# A three-helix minibinder against a nuclear transport factor 2 family protein

The target, a nuclear transport factor 2 family protein from Alteromonadales (possibly a single domain of it): MKTTRTIMASAFLSLLSVGVMAKADCTADCQLSKVNQYFDALDTVSYKGSTVADIDALIGLMHDEVKYEHVEYLANFDKPAWRRAFLRNHESGRYDSATNREIRVLRTIPGKNHVAVEYAYGFNQADGSWQRQEPRLAVFGFKEGKISLIRELW

The starting binder, 69 residues long: MTEEERKKAVEEIAADYERAGKDKEELAKGARKVIRLLKKNPTSPEITDAGLDFLIAARALGISKEELQ

In silico complex, binder last:
């Protein structure tokens, strides 16, 4: 019977996939997952009631050599500067009024060790709609399965 | 920019950040000022470090790119 064979074959393939493929391959699917994890973590850390552990979860997605580059603003910083600023804002309660903002990834274009991302900030409304701001363009780069570049082009 | 002007700018950013508190409009104003300073002084690590708190706070609150102009 097909169902019994499929279940047995799936069990063997699952064990192999978990042990080898998930760790060894940070390909386009892994990189897209990291982009989504980044924006989810950024949302989490930026809300009232967030914790230092949420900051470390966001920062933990980044390579030690990560560079943030905002091209229009000429704002360039690294991982330690990023962590310090999130921590200071958290400790001073600057996120306390961030209650209905949500960041959504609108479109991705995977490339070689890079992902181009269209995303937007927006505000969830009482009627269930998401009032979107103008979209933003960024390019994410990857090294060793971690984000090594965030270049903002808005 | 001279060293004296840079030190004054850094001190003003820090003071503005404390004065702004949790006020979204004041955080947006501070972020715009930081952006103007960075455009005049690209590669200044002191201005970047002093202003980064404003930029991250403004982003966290969903201050739009239009509001940052």
């Amino acid at each position: 019977m097909k169902t019994t064979r499929t279940i047995m074959a799936s069990a063997f393939l699952s064990l192999l996939s978990v042990g080898v493929m998930a760790k060894a391959d940070c390909t386009a699917d892994c990189q897209l997952s990291k982009v989504n994890q980044y924006f989810d973590a950024l949302d989490t850390v930026s809300y009232k009631g967030s914790t230092v552990a949420d900051i470390d979860a966001l920062i933990g997605l980044m390579h030690d050599e990560v560079k943030y580059e905002h091209v229009e603003y000429l704002a360039n910083f690294d991982k330690p500067a990023w962590r310090r600023a999130f921590l200071r804002n958290h400790e001073s309660g600057r996120y306390d009024s961030a209650t209905n903002r949500e960041i959504r990834v609108l479109r991705t274009i995977p490339g070689k060790n890079h992902v181009a991302v269209e995303y937007a900030y927006g505000f969830n409304q009482a009627d269930g709609s998401w009032q979107r701001q103008e979209p933003r363009l960024a390019v994410f780069g990857f090294k060793e399965g971690k984000i090594s570049l965030i270049r903002e082009l808005w | 920019m001279t060293e004296e002007e840079r030190k004054k700018a850094v001190e003003e950013i820090a003071a503005d950040y404390e004065r702004a508190g949790k006020d979204k409009e004041e955080l947006a104003k501070g972020a715009r000022k930081v952006i103007r300073l960075l455009k005049k002084n690209p590669t200044s690590p002191e201005i970047t470090d002093a202003g980064l708190d404003f930029l991250i706070a403004a982003r966290a609150l969903g201050i739009s790119k239009e509001e940052l102009q």

The site on the target included a strand running from L74 to F77, a helix carrying A81, R84, A85, F86, R88 and N89, and the loop around R94. Nearby lay Y121, R136 and W154. The binder presented mainly its third helix, flanked by the other helices and loops. All structures and binding effects described here were computed, and none was measured. Each step made one or more swaps in the binder and was compared with the best design so far.

## Binder helices 2 and 3 and the loop between them

The first step, L27I, brought a large predicted loss. L27, in binder helix 2, had only grazed the target's R94, yet the variant could not be placed confidently on the target. So faint a contact does not explain the result, although isoleucine branches close to the backbone and may have disturbed the binder's own packing.

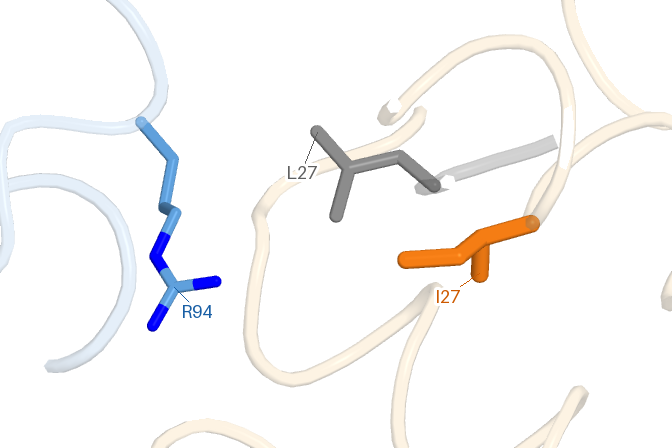
L27I beside the target's R94, with the variant laid onto the earlier pose, the old side chain in gray, the new one in orange and target residues in blue. These views use one predicted model apiece and draw its polar contacts as dashes; the description keeps to bonds found in a majority of the models.

With L61F, the modelled interface deteriorated sharply. The leucine, late in helix 3, had rested against the target's S97 and A98, whereas the phenylalanine variant had no reliable pose. A rigid ring may have been too bulky for that spot.

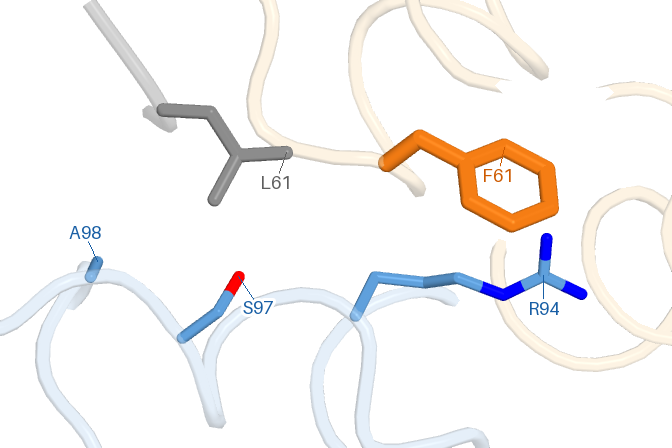
L61F, laid onto the earlier pose, near the target's R94, S97 and A98.

T48Y was expected to hurt considerably. T48, in helix 3, had touched the target's F77. Tyrosine kept that contact, reached the target's H70 and Y68, and hydrogen-bonded to the latter. Far away, however, binder K22 lost its salt bridge to target D96, and binder Y17 its hydrogen bond to target S92. Fitting the ring may have shifted the whole binder.

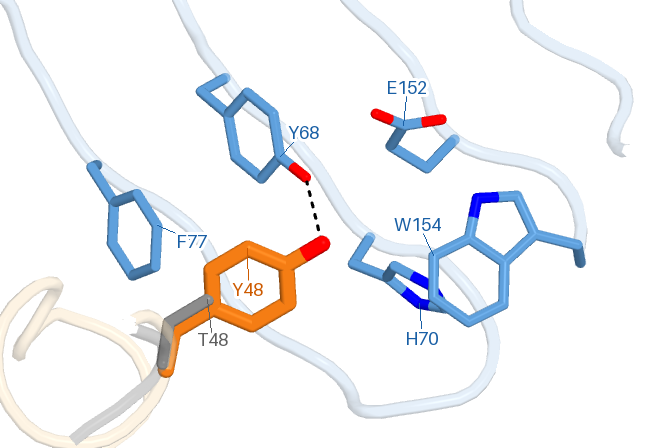
T48Y with the target's Y68, H70 and F77, the old binder laid onto the new pose.

Predicted affinity fell steeply with L55Q. This helix 3 leucine had scarcely met the target's A75, but no dependable pose emerged with glutamine. The leucine may have served the binder's hydrophobic core, a role that a polar amide would fill poorly.

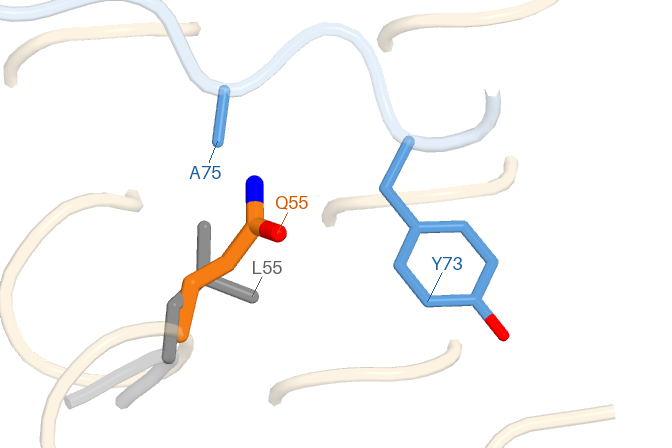
L55Q near the target's Y73 and A75.

D53E was predicted to be very harmful. In helix 3, both acids lay against the target's A85 and R88, formed a salt bridge with R88 and made a backbone hydrogen bond involving N89. The contacts offered no explanation, though glutamate's extra methylene could have made the same interactions more strained.

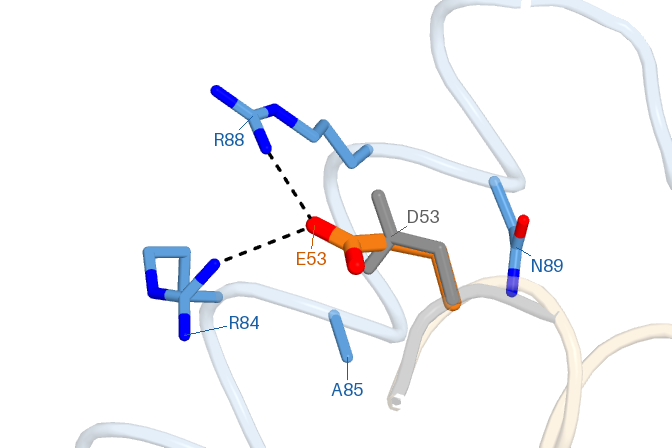
D53E among the target's R84, A85, R88 and N89.

P42F produced a large predicted loss. The proline, in the loop after binder helix 2, had sat against the target's L74, while phenylalanine found no lasting partner. Proline restricts the backbone, so the swap probably removed a constraint on the loop along with a hydrophobic contact. The starting binder remained the best design so far.

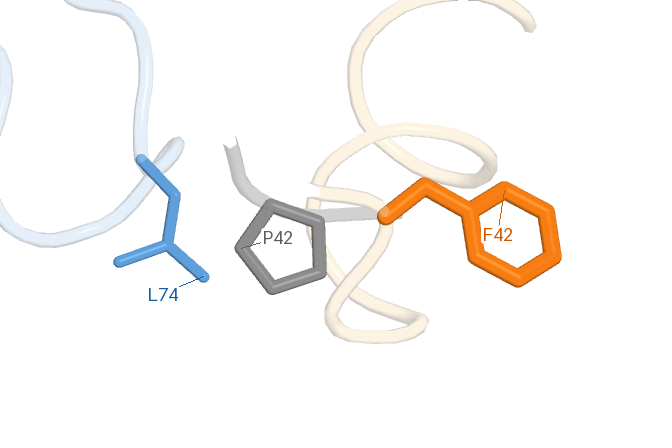
P42F beside the target's L74.

## Helix 3 and the loops facing R94 and W154

The combination I56S, A60Q, K65F and E66D was predicted to be harmless, but offered no gain and was not kept. In helix 3, position 56 traded packing on the target's F86 for a hydrogen bond to Y95. Binder Q60 reached that F86 instead and hydrogen-bonded to the target's S46 and L42 backbone.

In the following loop, F65 lay against the target's Y73 and W154, giving up the lysine's contacts with E134 and P135. Binder D66 no longer sat close to the like-charged target E134. Gains and losses may have cancelled, but the effects could not be separated.

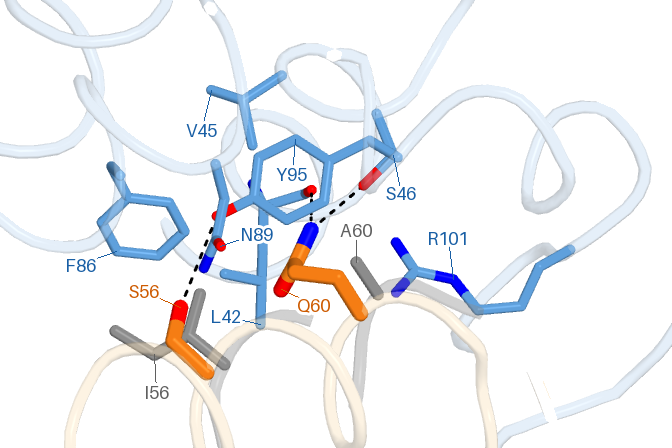
A60Q and I56S with the target's L42, S46, F86, Y95 and R101.

When A20F, K22H, L52Y and I56N were made together, predicted affinity dropped greatly. No credible pose remained. Previously, A20 in helix 1 had brushed the target's R94, and K22 in the next loop had paired with target D96. In helix 3, L52 had covered the target's F77, A81 and A85, and I56 its F86. Adding bulk and polarity to that hydrophobic patch was a plausible cause, although no individual swap could be blamed.

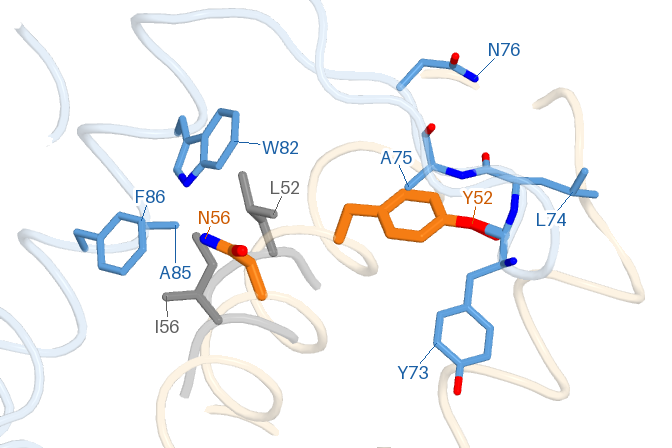
L52Y and I56N near the target's Y73, L74, A75, W82, A85 and F86.

With K22N, D49E, R59Q and K65P, the modelled interface improved, and all four swaps were carried forward. Binder N22 gave up the salt bridge to target D96, but hydrogen-bonded to the target's G93 backbone and leaned on R94. In helix 3, the longer E49 paired with both R84 and R88 of the target, where aspartate had reached only R84.

Binder R59, also in helix 3, had enjoyed several hydrogen bonds and a salt bridge to target E152, but lay close to the positive target R136. Neutral Q59 hydrogen-bonded to R136 instead, while binder P65 settled against R136 and W154. A better charge match with the target's arginines may have helped, though the gain belonged to the group.

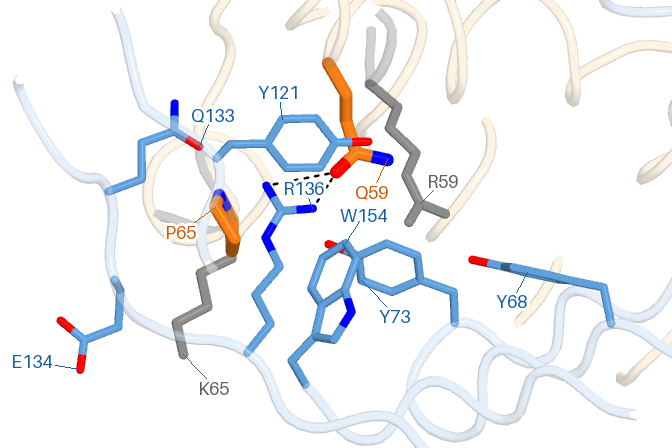
R59Q and K65P with the target's Y121, E134, R136 and W154.

## The target's N89 helix and L74 strand

Y17W left predicted affinity about level and was not adopted. The tyrosine, in binder helix 1, had hydrogen-bonded to the target's N89 and touched S92 and R94. Tryptophan lay against N89 and R94 and retained the backbone hydrogen bond with R94. This suggested that the tyrosine hydroxyl was dispensable.

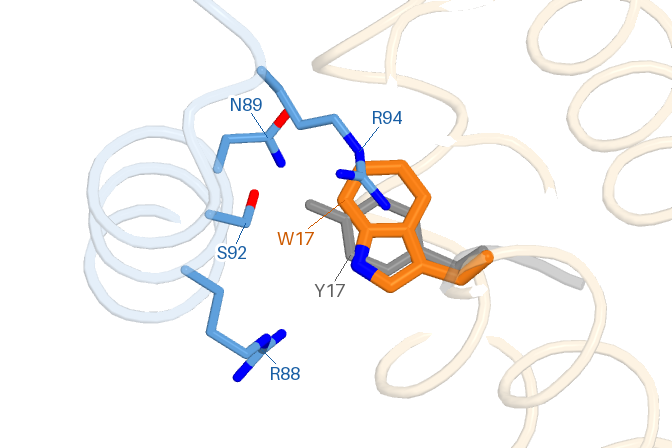
Y17W with the target's R88, N89, S92 and R94.

I56L gave a predicted gain and entered the best design so far. Isoleucine had touched the target's F86 and Y95, whereas leucine lay across A85 and F86. Binder Q59 also moved its hydrogen bond from target R136 to Y121. Leucine has the same size as isoleucine but branches farther out and favors helices more, which probably let helix 3 sit more comfortably against the target's helix.

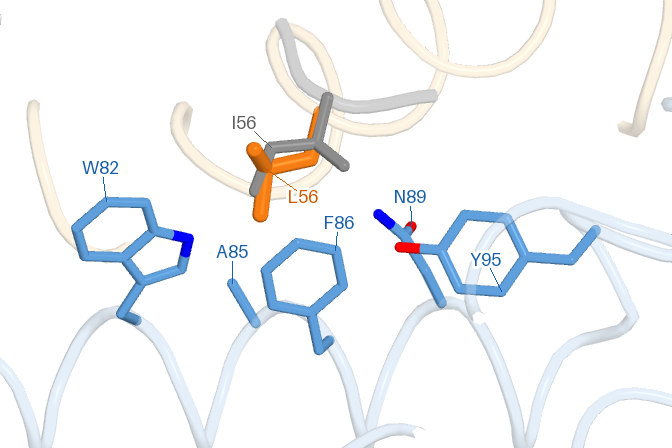
I56L with the target's W82, A85, F86, N89 and Y95.

A turn earlier in the same helix, L52F made the modelled interface deteriorate badly. Leucine had fitted against the target's F77, A81 and A85. Phenylalanine kept F77 but left the alanines for the target's Y68 and W82, and binder L38 lost touch with target A75. The ring seemed too large for the leucine's seat, a reading also consistent with the earlier group containing L52Y.

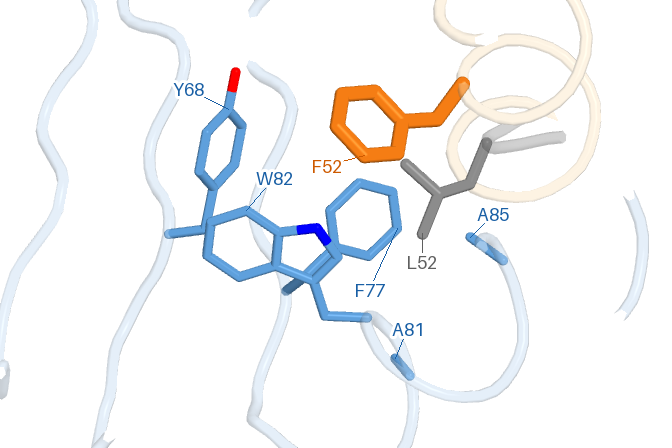
L52F among the target's Y68, F77, A81, W82 and A85.

L38W was predicted to be harmful. L38, in binder helix 2, had rested on the target's A75, and tryptophan spread onto Y73 and F77 as well. Meanwhile, binder L52 lost target A81 and binder Q59 lost its hydrogen bond to target Y121. The indole may have won its wider footprint by displacing helix 3.

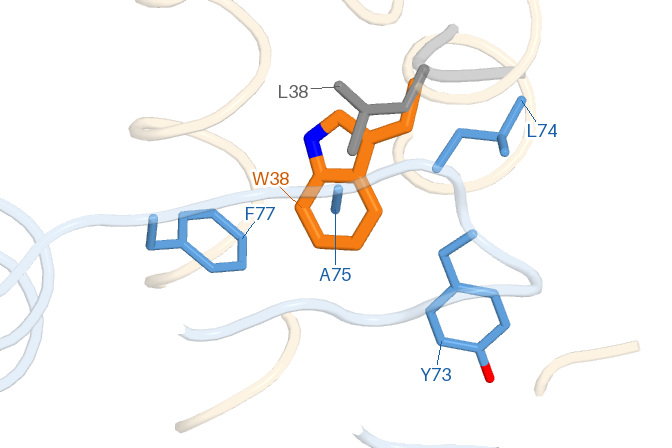
L38W against the target's Y73, L74, A75 and F77.

Predicted affinity rose with Y17V, and the swap was kept. Valine surrendered the tyrosine's hydrogen bonds to the target's N89 and S92 and its packing on R94, preserving only the backbone bond with R94. Elsewhere, binder L27 met target R94 and binder L38 met target L74. As with tryptophan, the hydroxyl was not missed, and the smaller side chain may also have let helix 2 settle closer.

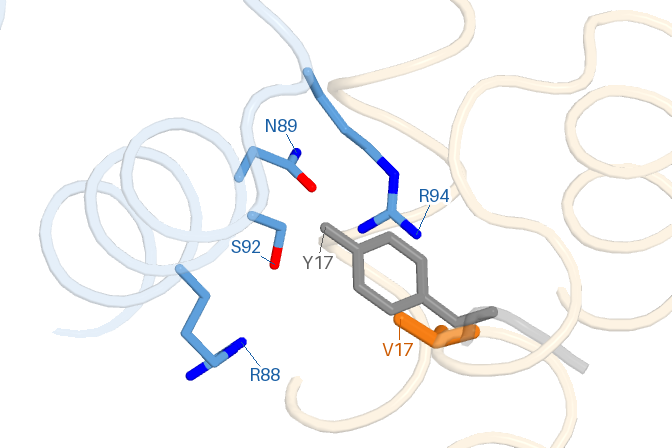
Y17V near the target's R88, N89, S92 and R94.

## The Y73 edge and the neighboring helix contacts

Together, K39Y, L56F, E66S and L68I were expected to hurt. In helix 2, the lysine had only skimmed the target's E72 and L74, whereas Y39 bonded to the E72 backbone and lay on L74. Binder F56 added the target's F77 and W82 to the leucine's contacts. In the tail, position 66 stayed marginal, and I68 largely withdrew from target Y73. Crowding at 56 or looser tail packing could have contributed, but neither was tested alone.

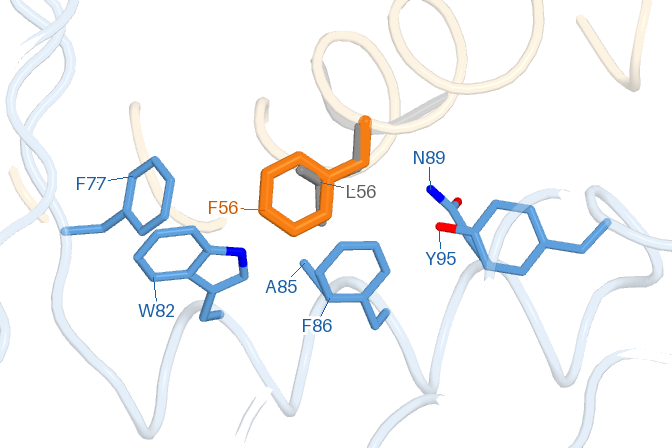
L56F with the target's F77, W82, A85 and F86.

A large predicted loss followed L38Y, K39E, D53Q and L68M, and the complex could no longer be modelled with confidence. Binder L38 had covered the target's L74 and A75, and binder L68 its Y73. K39E put an acid near target E72, while D53Q removed the charge that had paired with target R88. Any of these could have mattered, and single swaps at 38 and 53 had already fared poorly.

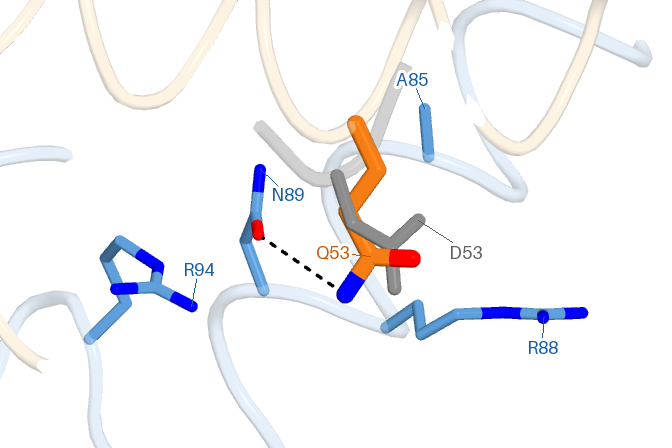
D53Q near the target's A85, R88, N89 and R94.

P65N made little difference to predicted affinity and was not retained. In the loop after helix 3, proline had touched the target's R136 and W154. Asparagine kept W154 and hydrogen-bonded to target Y73, apparently an even exchange. Proline itself therefore seemed inessential here.

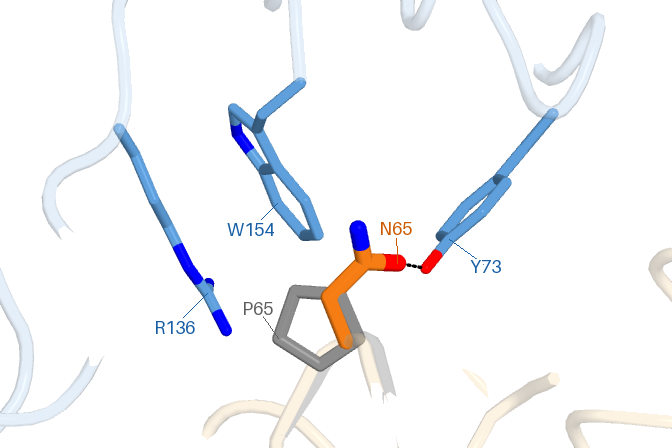
P65N with the target's Y73, R136 and W154.

## What the target asks of a binder

The best design overall carried Y17V, K22N, D49E, I56L, R59Q and K65P. Its modelled interface was confident and greatly improved over the start.

Its sequence: MTEEERKKAVEEIAADVERAGNDKEELAKGARKVIRLLKKNPTSPEITEAGLDFLLAAQALGISPEELQ

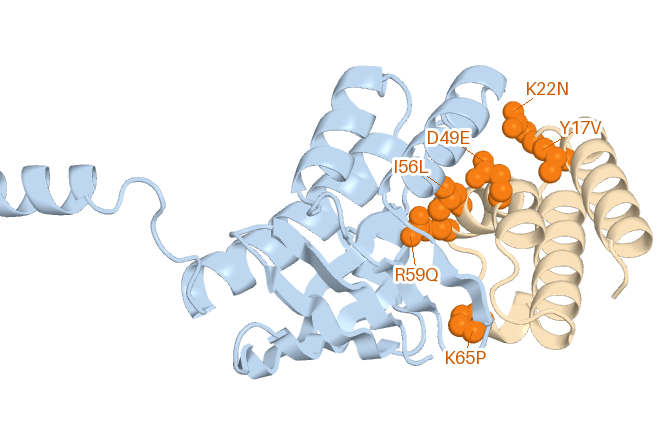
The whole final complex, with the target in pale blue, the binder in pale orange and the side chains that differ from the start as orange spheres.

The predictions favored a hydrophobic center of moderate-sized side chains: binder L52 and L56 against the target's F77, A81, A85 and F86, with binder L38, P42 and T48 along the target's L74 to F77 strand. Beside that center, they favored acids facing the target's R84 and R88, specifically aspartate at binder position 53. Glutamate at 49, neutral glutamine at 59 near target R136, and asparagine at 22 were supported only as part of a group.

At the rim, small valine was preferred at binder position 17, where the backbone supplied the hydrogen bond to target R94. Position 65 accepted proline or asparagine against target W154.

The predictions argued against aromatic rings at binder positions 38, 42, 48, 52 and 61, even where they added contacts, and against the swaps tried at L27 and L55, which hardly touched the target at the start. Overall, they favored side chains that fitted the existing pose and preserved its neighboring contacts over those that simply reached farther.